# A helical minibinder on the sheet of EntH

The binder covers a patch of β-sheet and adjoining loops on the proofreading thioesterase EntH. The target's strands present hydrophobic A80, V82, I110 and F133 alongside polar H105 and S112 and acidic E83. One target loop carries G107, R108 and R109, and another carries L135 and E136.

Target sequence: MPRSYLDDVRRPGQTVNPLFAFLGVKPVALERERAVLELPFRPEFVQGGGVMAGGLLAALADEAMAHVVLANLEPGRRTATVEMSVRYFRPVLEGALTATAELVHAGRRIVSVEAQVRDAAGRLAAKASGSFFILEPKAP

Starting binder: GLEEKIEALEKEQKELLDALSADKTLSYHEKLERIADFFEKFYDVMASMSPEEGEEVYNNLEKYIEENFKTEDDKRLGNAALVIYALMYQMAQ

This is the structural model for those sequences.
Amino acid sequence: MPRSYLDDVRRPGQTVNPLFAFLGVKPVALERERAVLELPFRPEFVQGGGVMAGGLLAALADEAMAHVVLANLEPGRRTATVEMSVRYFRPVLEGALTATAELVHAGRRIVSVEAQVRDAAGRLAAKASGSFFILEPKAP
Amino acid sequence: GLEEKIEALEKEQKELLDALSADKTLSYHEKLERIADFFEKFYDVMASMSPEEGEEVYNNLEKYIEENFKTEDDKRLGNAALVIYALMYQMAQ
Repeated sequence: MPRSYLDDVRRPGQTVNPLFAFLGVKPVALERERAVLELPFRPEFVQGGGVMAGGLLAALADEAMAHVVLANLEPGRRTATVEMSVRYFRPVLEGALTATAELVHAGRRIVSVEAQVRDAAGRLAAKASGSFFILEPKAP
Repeated sequence: GLEEKIEALEKEQKELLDALSADKTLSYHEKLERIADFFEKFYDVMASMSPEEGEEVYNNLEKYIEENFKTEDDKRLGNAALVIYALMYQMAQ
């Protein structure tokens, strides 16, 4: 049986998502109803003002949203972000981040998704929403 | 030929975006679906376009949006159309 991207990306040492390998992102759940990504803390994630970069929280939210979309697509289909917005509720100084994404509405070519990013104590750090485009597989 | 089909694509995309901007009944999600459906209709035209033609169509649409889509909601819709166009054009290549 051919393996799917979603199975491969969860394996230790995976090479199918270099960004996850680089950042240390750990897929905790990749299910039709929700995707959960954890980002363990590294001091390099702290920017010059002494807190974790807001763009990093946004990146984790975007990836979580993309992965719940992928969990609802046939293997080999791809998705791309059309637009996302992020609201920040509190700074994160240290500790792991957890992003949880859920579908809002799945259309034929557009999927609306939302995500929450929480700190290690479970406190809400950011909320995101996004619109995702479903890409056709390339013809052989 | 192809020039005429590209002209039709550009004319019809403006007509669609104007109609969606004026529409008060569709959700943002539904408007994006209509934009995707539109470019799907022109998929074969986009597949035939050169990189120069692809860039020219993008630039013409961007200029149209800048000139005609002024409210925050209109800018959001226009920018999403640009992204969907770019994604569909890349897919067709």

This 93-residue minibinder meets EntH through helices 2 and 4. All structures and outcomes here come from computation, and none has been measured. Each step makes several substitutions in the template, the best binder so far, and is judged against it.

## The sheet and its bordering loops

Step 1 makes Y28N, H29Y and E40Y in helix 2. Binder Y28 hydrogen-bonds to target E83, and E40 forms salt bridges with target R108 and R109. Binder H29 rests against target H105, I110 and V111, hydrogen-bonding to S112 and the I110 backbone. Predicted affinity is much lower, and the variant cannot be placed reliably. Tyrosine may be too large for the histidine's niche, and it cannot supply the charge at position 40.

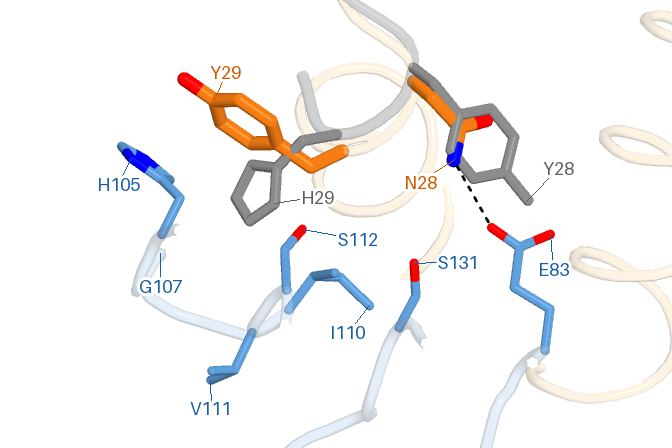
H29Y and Y28N near target E83, H105, I110 and S112, with old side chains gray, new ones orange and target residues blue. In every panel, a dashed line is a polar contact in that particular model; a bond that most other predictions lack is treated as absent in the text.

Step 2 combines L32M, A36T and R76H. The original leucine touches target I110, the alanine touches target R109, and the arginine pairs with target E83. Predicted binding is reduced, with no dependable model of the complex. Histidine, shorter than arginine and mostly uncharged, probably gives up the salt bridge.

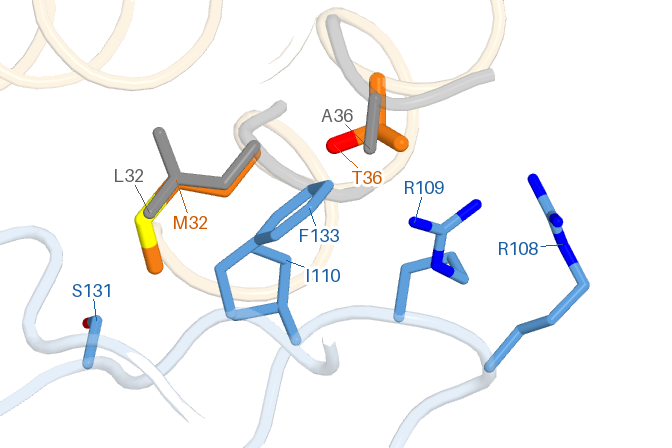
A36T and L32M beside target R109 and I110.

Step 3 introduces H29Q, I84A and M91E. Besides the histidine's hydrogen-bond network, this affects I84, which lies on target V82 and F133, and M91, which lies on target L135 and E136. The set is predicted to be strongly deleterious, and its binding geometry is uncertain. Alanine likely leaves hydrophobic surface uncovered, while glutamate could repel target E136.

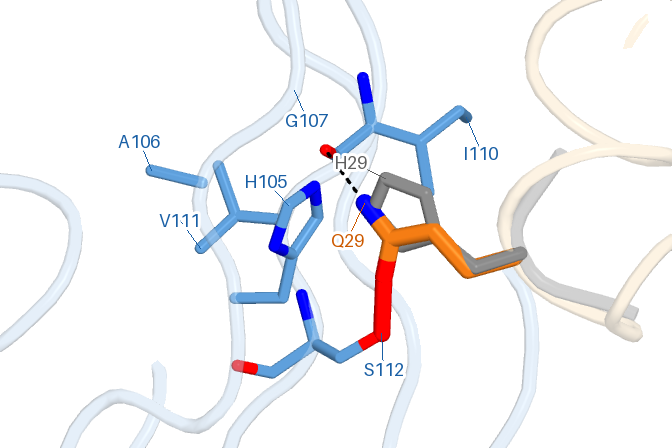
H29Q among target H105, I110, V111 and S112.

Step 4 alters helix 4 with A80M, V83A and L87F. Binder A80 grazes target V82, binder V83 packs against that same valine, and L87 covers target A80 and F133. The variant underperforms by a wide margin in silico. No reliable arrangement emerges, but redistributing bulk along this face may keep the helix from lying flat.

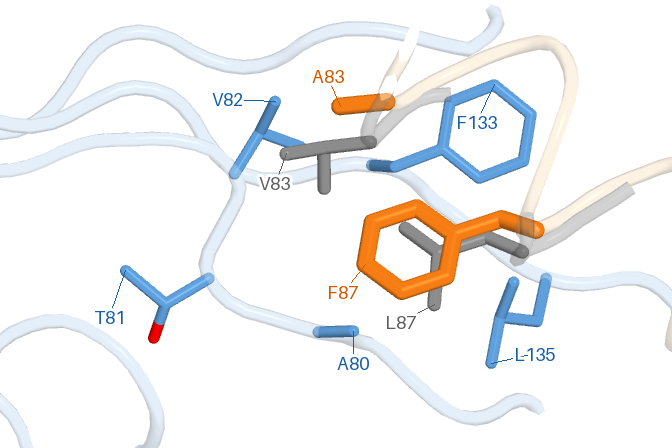
L87F and V83A opposite target A80, V82 and F133.

Step 5 makes D37P, R76M and V83F. The aspartate and arginine form salt bridges with target R108 and E83, respectively, and the valine contacts target V82. Predicted binding is sharply reduced, leaving the new contacts unknown. Neither proline nor methionine can form a salt bridge, and proline, lacking a backbone NH, may also distort helix 2.

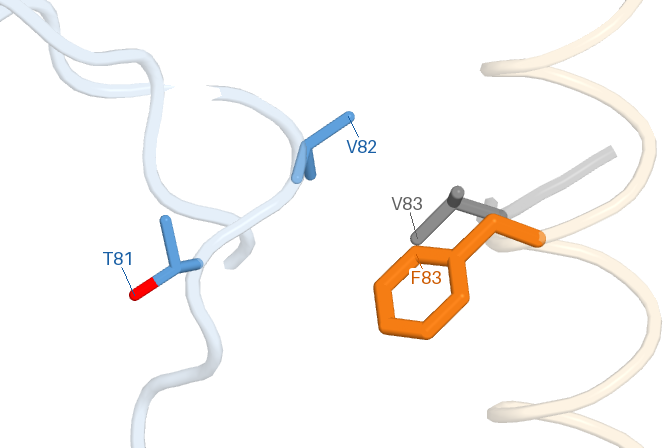
V83F beside target T81 and V82.

Step 6 brings Y28K, V83M and L87W, replacing residues that touch target E83, target V82, and target A80 and F133, respectively. The combination is predicted to be roughly neutral, so the template stays. The lysine forms a salt bridge with target E83, the methionine still meets target V82, and the tryptophan keeps leucine's partners while reaching target L135. These sites apparently accept other side chains, although added contacts need not yield a net gain.

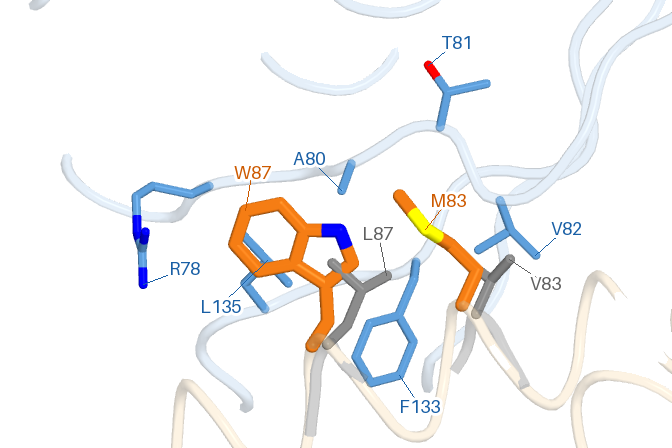
L87W and V83M over target A80, V82, F133 and L135.

Step 7 combines L32I, E33H, M46I and M91E. Binder E33 hydrogen-bonds to the backbone of target R108, R109 and I110. Binder L32 touches target I110, M91 touches target L135 and E136, and M46 has no stable partner. Predicted affinity is lower, and the binder's placement is unresolved. A carboxylate can accept hydrogen bonds from several backbone NH groups at once, which histidine probably cannot reproduce.

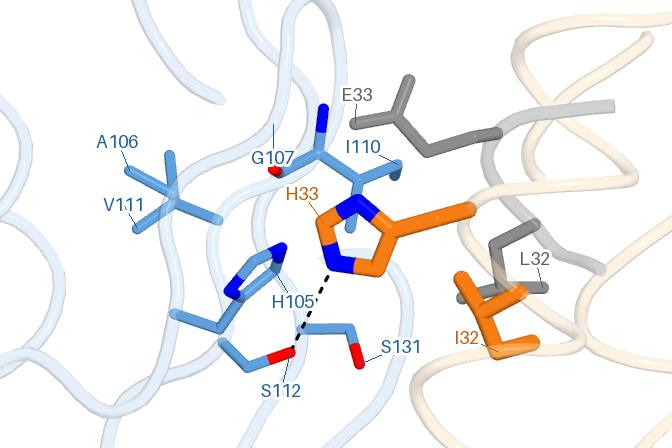
E33H and L32I near target G107, I110 and S131.

Step 8 makes R76H, A80V, V83L and M88I. The arginine pairs with target E83, the alanine and valine face target V82, and the methionine rests on target F133. These substitutions are predicted to be highly deleterious together, and give no trustworthy structure. A lost salt bridge and crowding over target V82 are plausible causes.

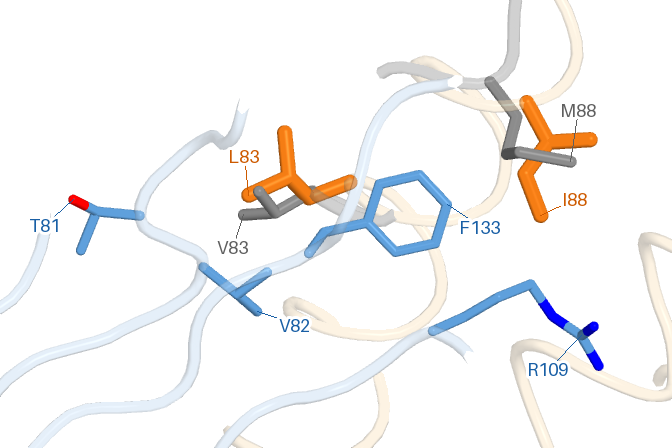
V83L and M88I with target V82 and F133.

## The rim of the interface

Step 9 introduces E7A, D37E and A86R. Of the original residues, only D37 contacts EntH consistently, through its salt bridge with target R108. Predicted binding is improved, and this variant becomes the template. None of the new side chains holds a steady contact, so the interface does not explain the gain. An effect on the binder's own helices is possible.

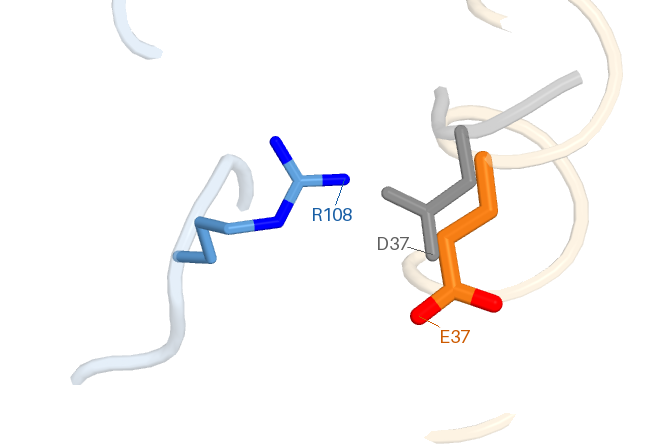
D37E beside target R108.

Step 10 makes E30D, E62K, M88I and Y89F. Binder M88 lies against target F133, while the others have no persistent contact with EntH. The variant outperforms the template in silico, and all four substitutions carry forward. The isoleucine retains the contact with target F133, and binder E40 now packs against target R109 as well as pairing with it. The fit may be closer, but no single substitution can be credited. M88I also appears in step 8, a reminder that an outcome belongs to the whole combination.

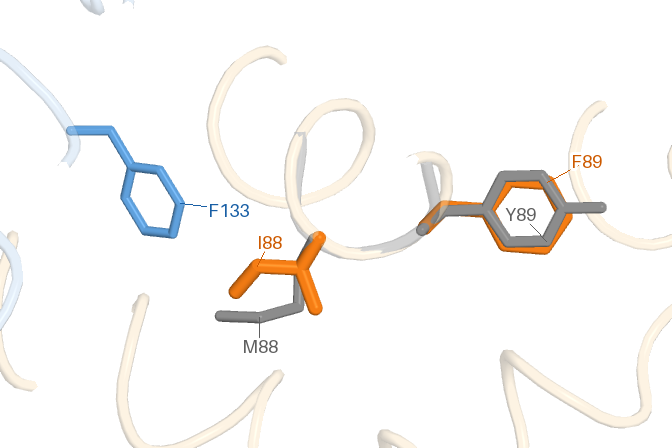
M88I and Y89F with target F133.

## The arginine loop and the strand bearing E83

Step 11 combines E40D, E55D and A80N. Binder E40 pairs with target R108 and R109 and packs against the latter, E55 has no regular partner, and binder A80 only brushes target V82. Predicted affinity is far lower. The shorter D40 keeps both salt bridges but loses the packing, and binder M91 loses a contact it makes with target F133 in the template. Binder N80 meets target V82 and hydrogen-bonds to target E83. Accommodating asparagine may shift helix 4, at a cost that the new hydrogen bond does not repay.

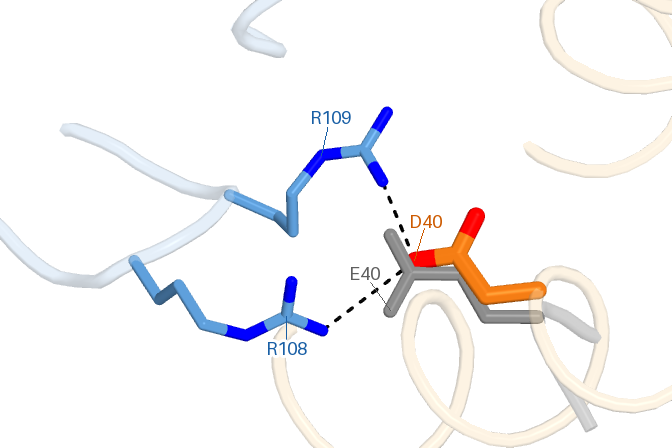
E40D facing target R108 and R109.

Step 12 brings E33D, A36L and I84E. The glutamate holds the backbone of target R108 through I110, the alanine sits against target R109, and the isoleucine covers target V82. Predicted binding is greatly reduced, without a credible docking arrangement. Aspartate may fall short of the backbone, leucine may crowd the loop, and glutamate at position 84 would put charge on a hydrophobic surface.

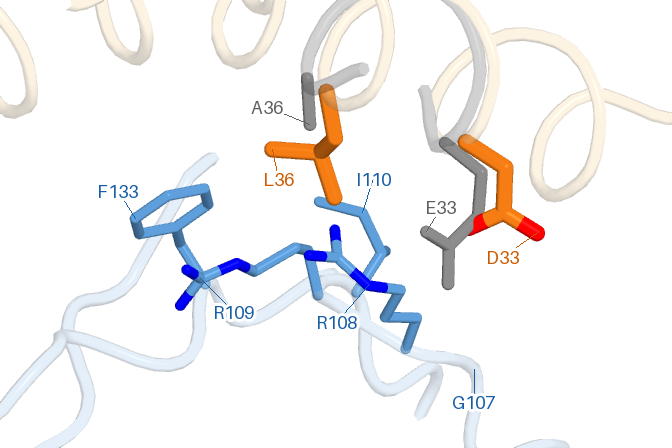
E33D and A36L, overlaid on the template's pose, near target G107, R108, R109 and I110.

Step 13 makes L32H, E40K and R76A. The leucine contacts target I110, the glutamate pairs with target R108 and R109, and the arginine pairs with target E83. In silico, the variant underperforms severely, and its position on EntH is uncertain. Charge offers a likely reason: lysine would face two arginines, while alanine leaves target E83 without its partner.

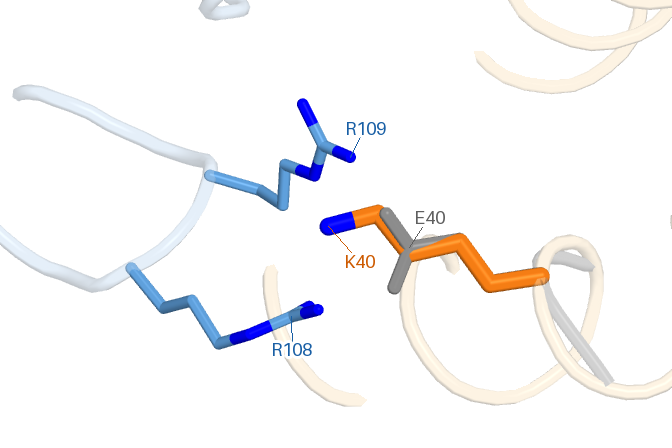
E40K, superimposed on the template's pose, beside target R108 and R109.

Step 14 introduces Y28F, E37D and F89Y, the latter two restoring starting residues. In this template Y28 packs against target E83 without a hydrogen bond, and E37 and F89 make no lasting contact. The set is predicted to be beneficial and becomes the template. Phenylalanine preserves the packing, suggesting that the hydroxyl is dispensable, and D37 regains the salt bridge with target R108. That bridge may help here, although step 9 shows that a design can advance while losing it.

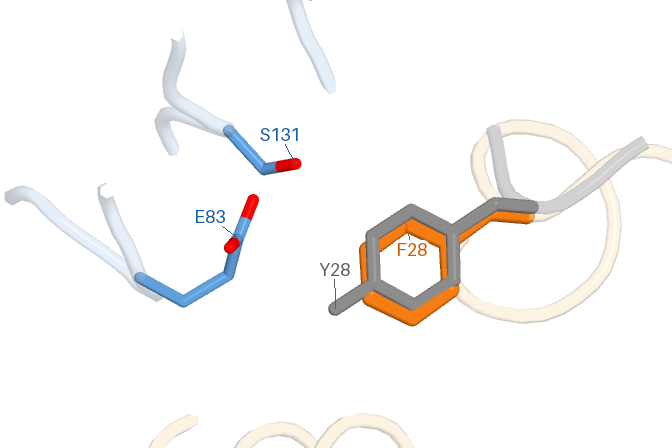
Y28F near target E83 and S131.

## Packing around I110

Step 15 combines L32M, D37Y and R76K. The leucine rests on target I110, while the aspartate and arginine pair with target R108 and E83. Predicted affinity is lower. The methionine touches target S131 as well as I110, and binder I84 picks up target F133, but Y37 and K76 scarcely reach their partners. Losing the salt bridges seems to outweigh the extra packing.

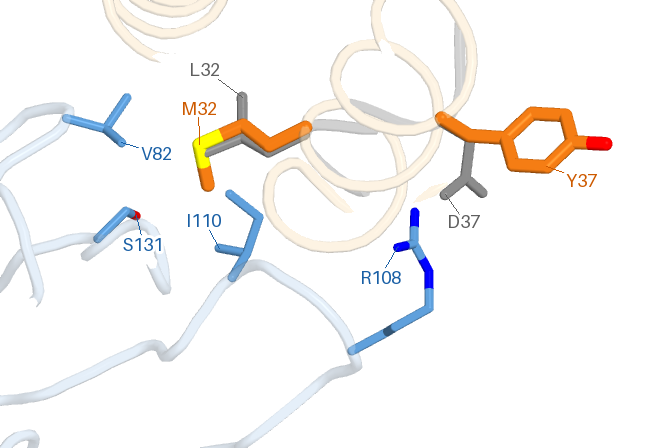
L32M and D37Y with target R108, I110 and S131.

Step 16 makes F28L, L32I and E33N. The phenylalanine lies on target E83, the leucine on target I110, and the glutamate nestles against target G107 through I110, hydrogen-bonding to the backbone. Predicted binding is markedly reduced. Binder N33 keeps only packing against target I110, and L28 hardly reaches target E83, though I32 touches both. Binder H29 and A36 also lose contact with target V111 and R109, respectively. Without the carboxylate's hydrogen bonds, helix 2 probably sits more loosely.

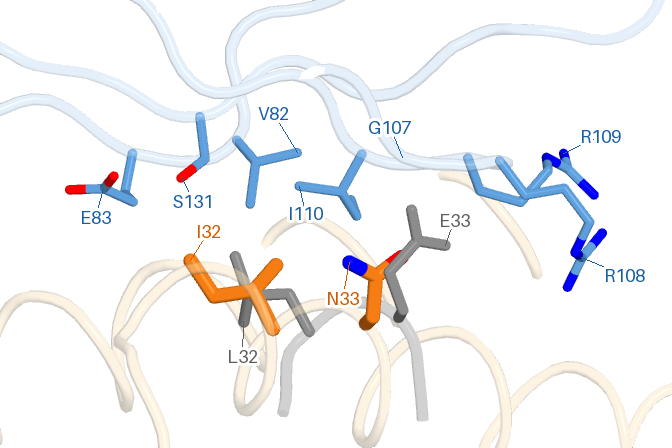
E33N and L32I near target E83, R108, R109 and I110.

## The interface as a whole

The best design comes from step 14, with predicted binding greatly improved over the start. Its net substitutions are E7A, Y28F, E30D, E62K, A86R and M88I.

Final binder: GLEEKIAALEKEQKELLDALSADKTLSFHDKLERIADFFEKFYDVMASMSPEEGEEVYNNLKKYIEENFKTEDDKRLGNAALVIYRLIYQMAQ

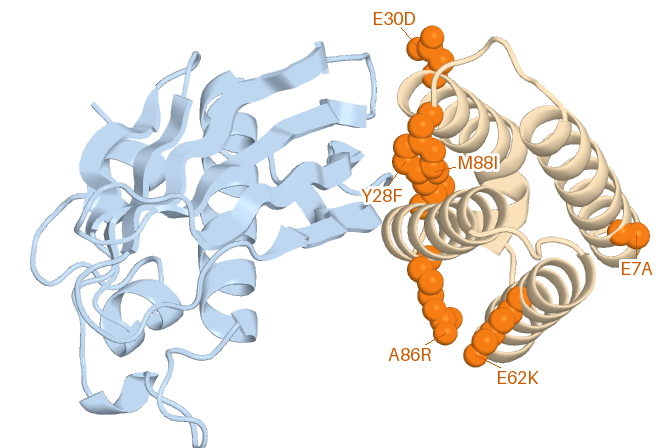
The final complex, with EntH pale blue, the binder pale orange and side chains that differ from the start as orange spheres.

On binder helix 2, the predictions favor histidine at 29 for hydrogen bonds to target I110 and S112, and glutamate at 33 to hold the target backbone. Acidic D37 and E40 complement target R108 and R109. An aromatic ring at 28, leucine at 32 and a small alanine at 36 complete that face.

On helix 4, they favor arginine at 76 opposite target E83 and a small residue at binder position 80. Hydrophobic side chains at binder positions 83, 84, 87, 88 and 91 cover target A80, V82, F133 and L135, with some room for larger ones at 83 and 87.

The predictions disfavor combinations that replace H29 or E33, remove the arginine at 76, shorten or reverse the acidic residue at 40, put charge on the hydrophobic face, or place proline within helix 2. Because the substitutions come in groups, each of these preferences remains an inference.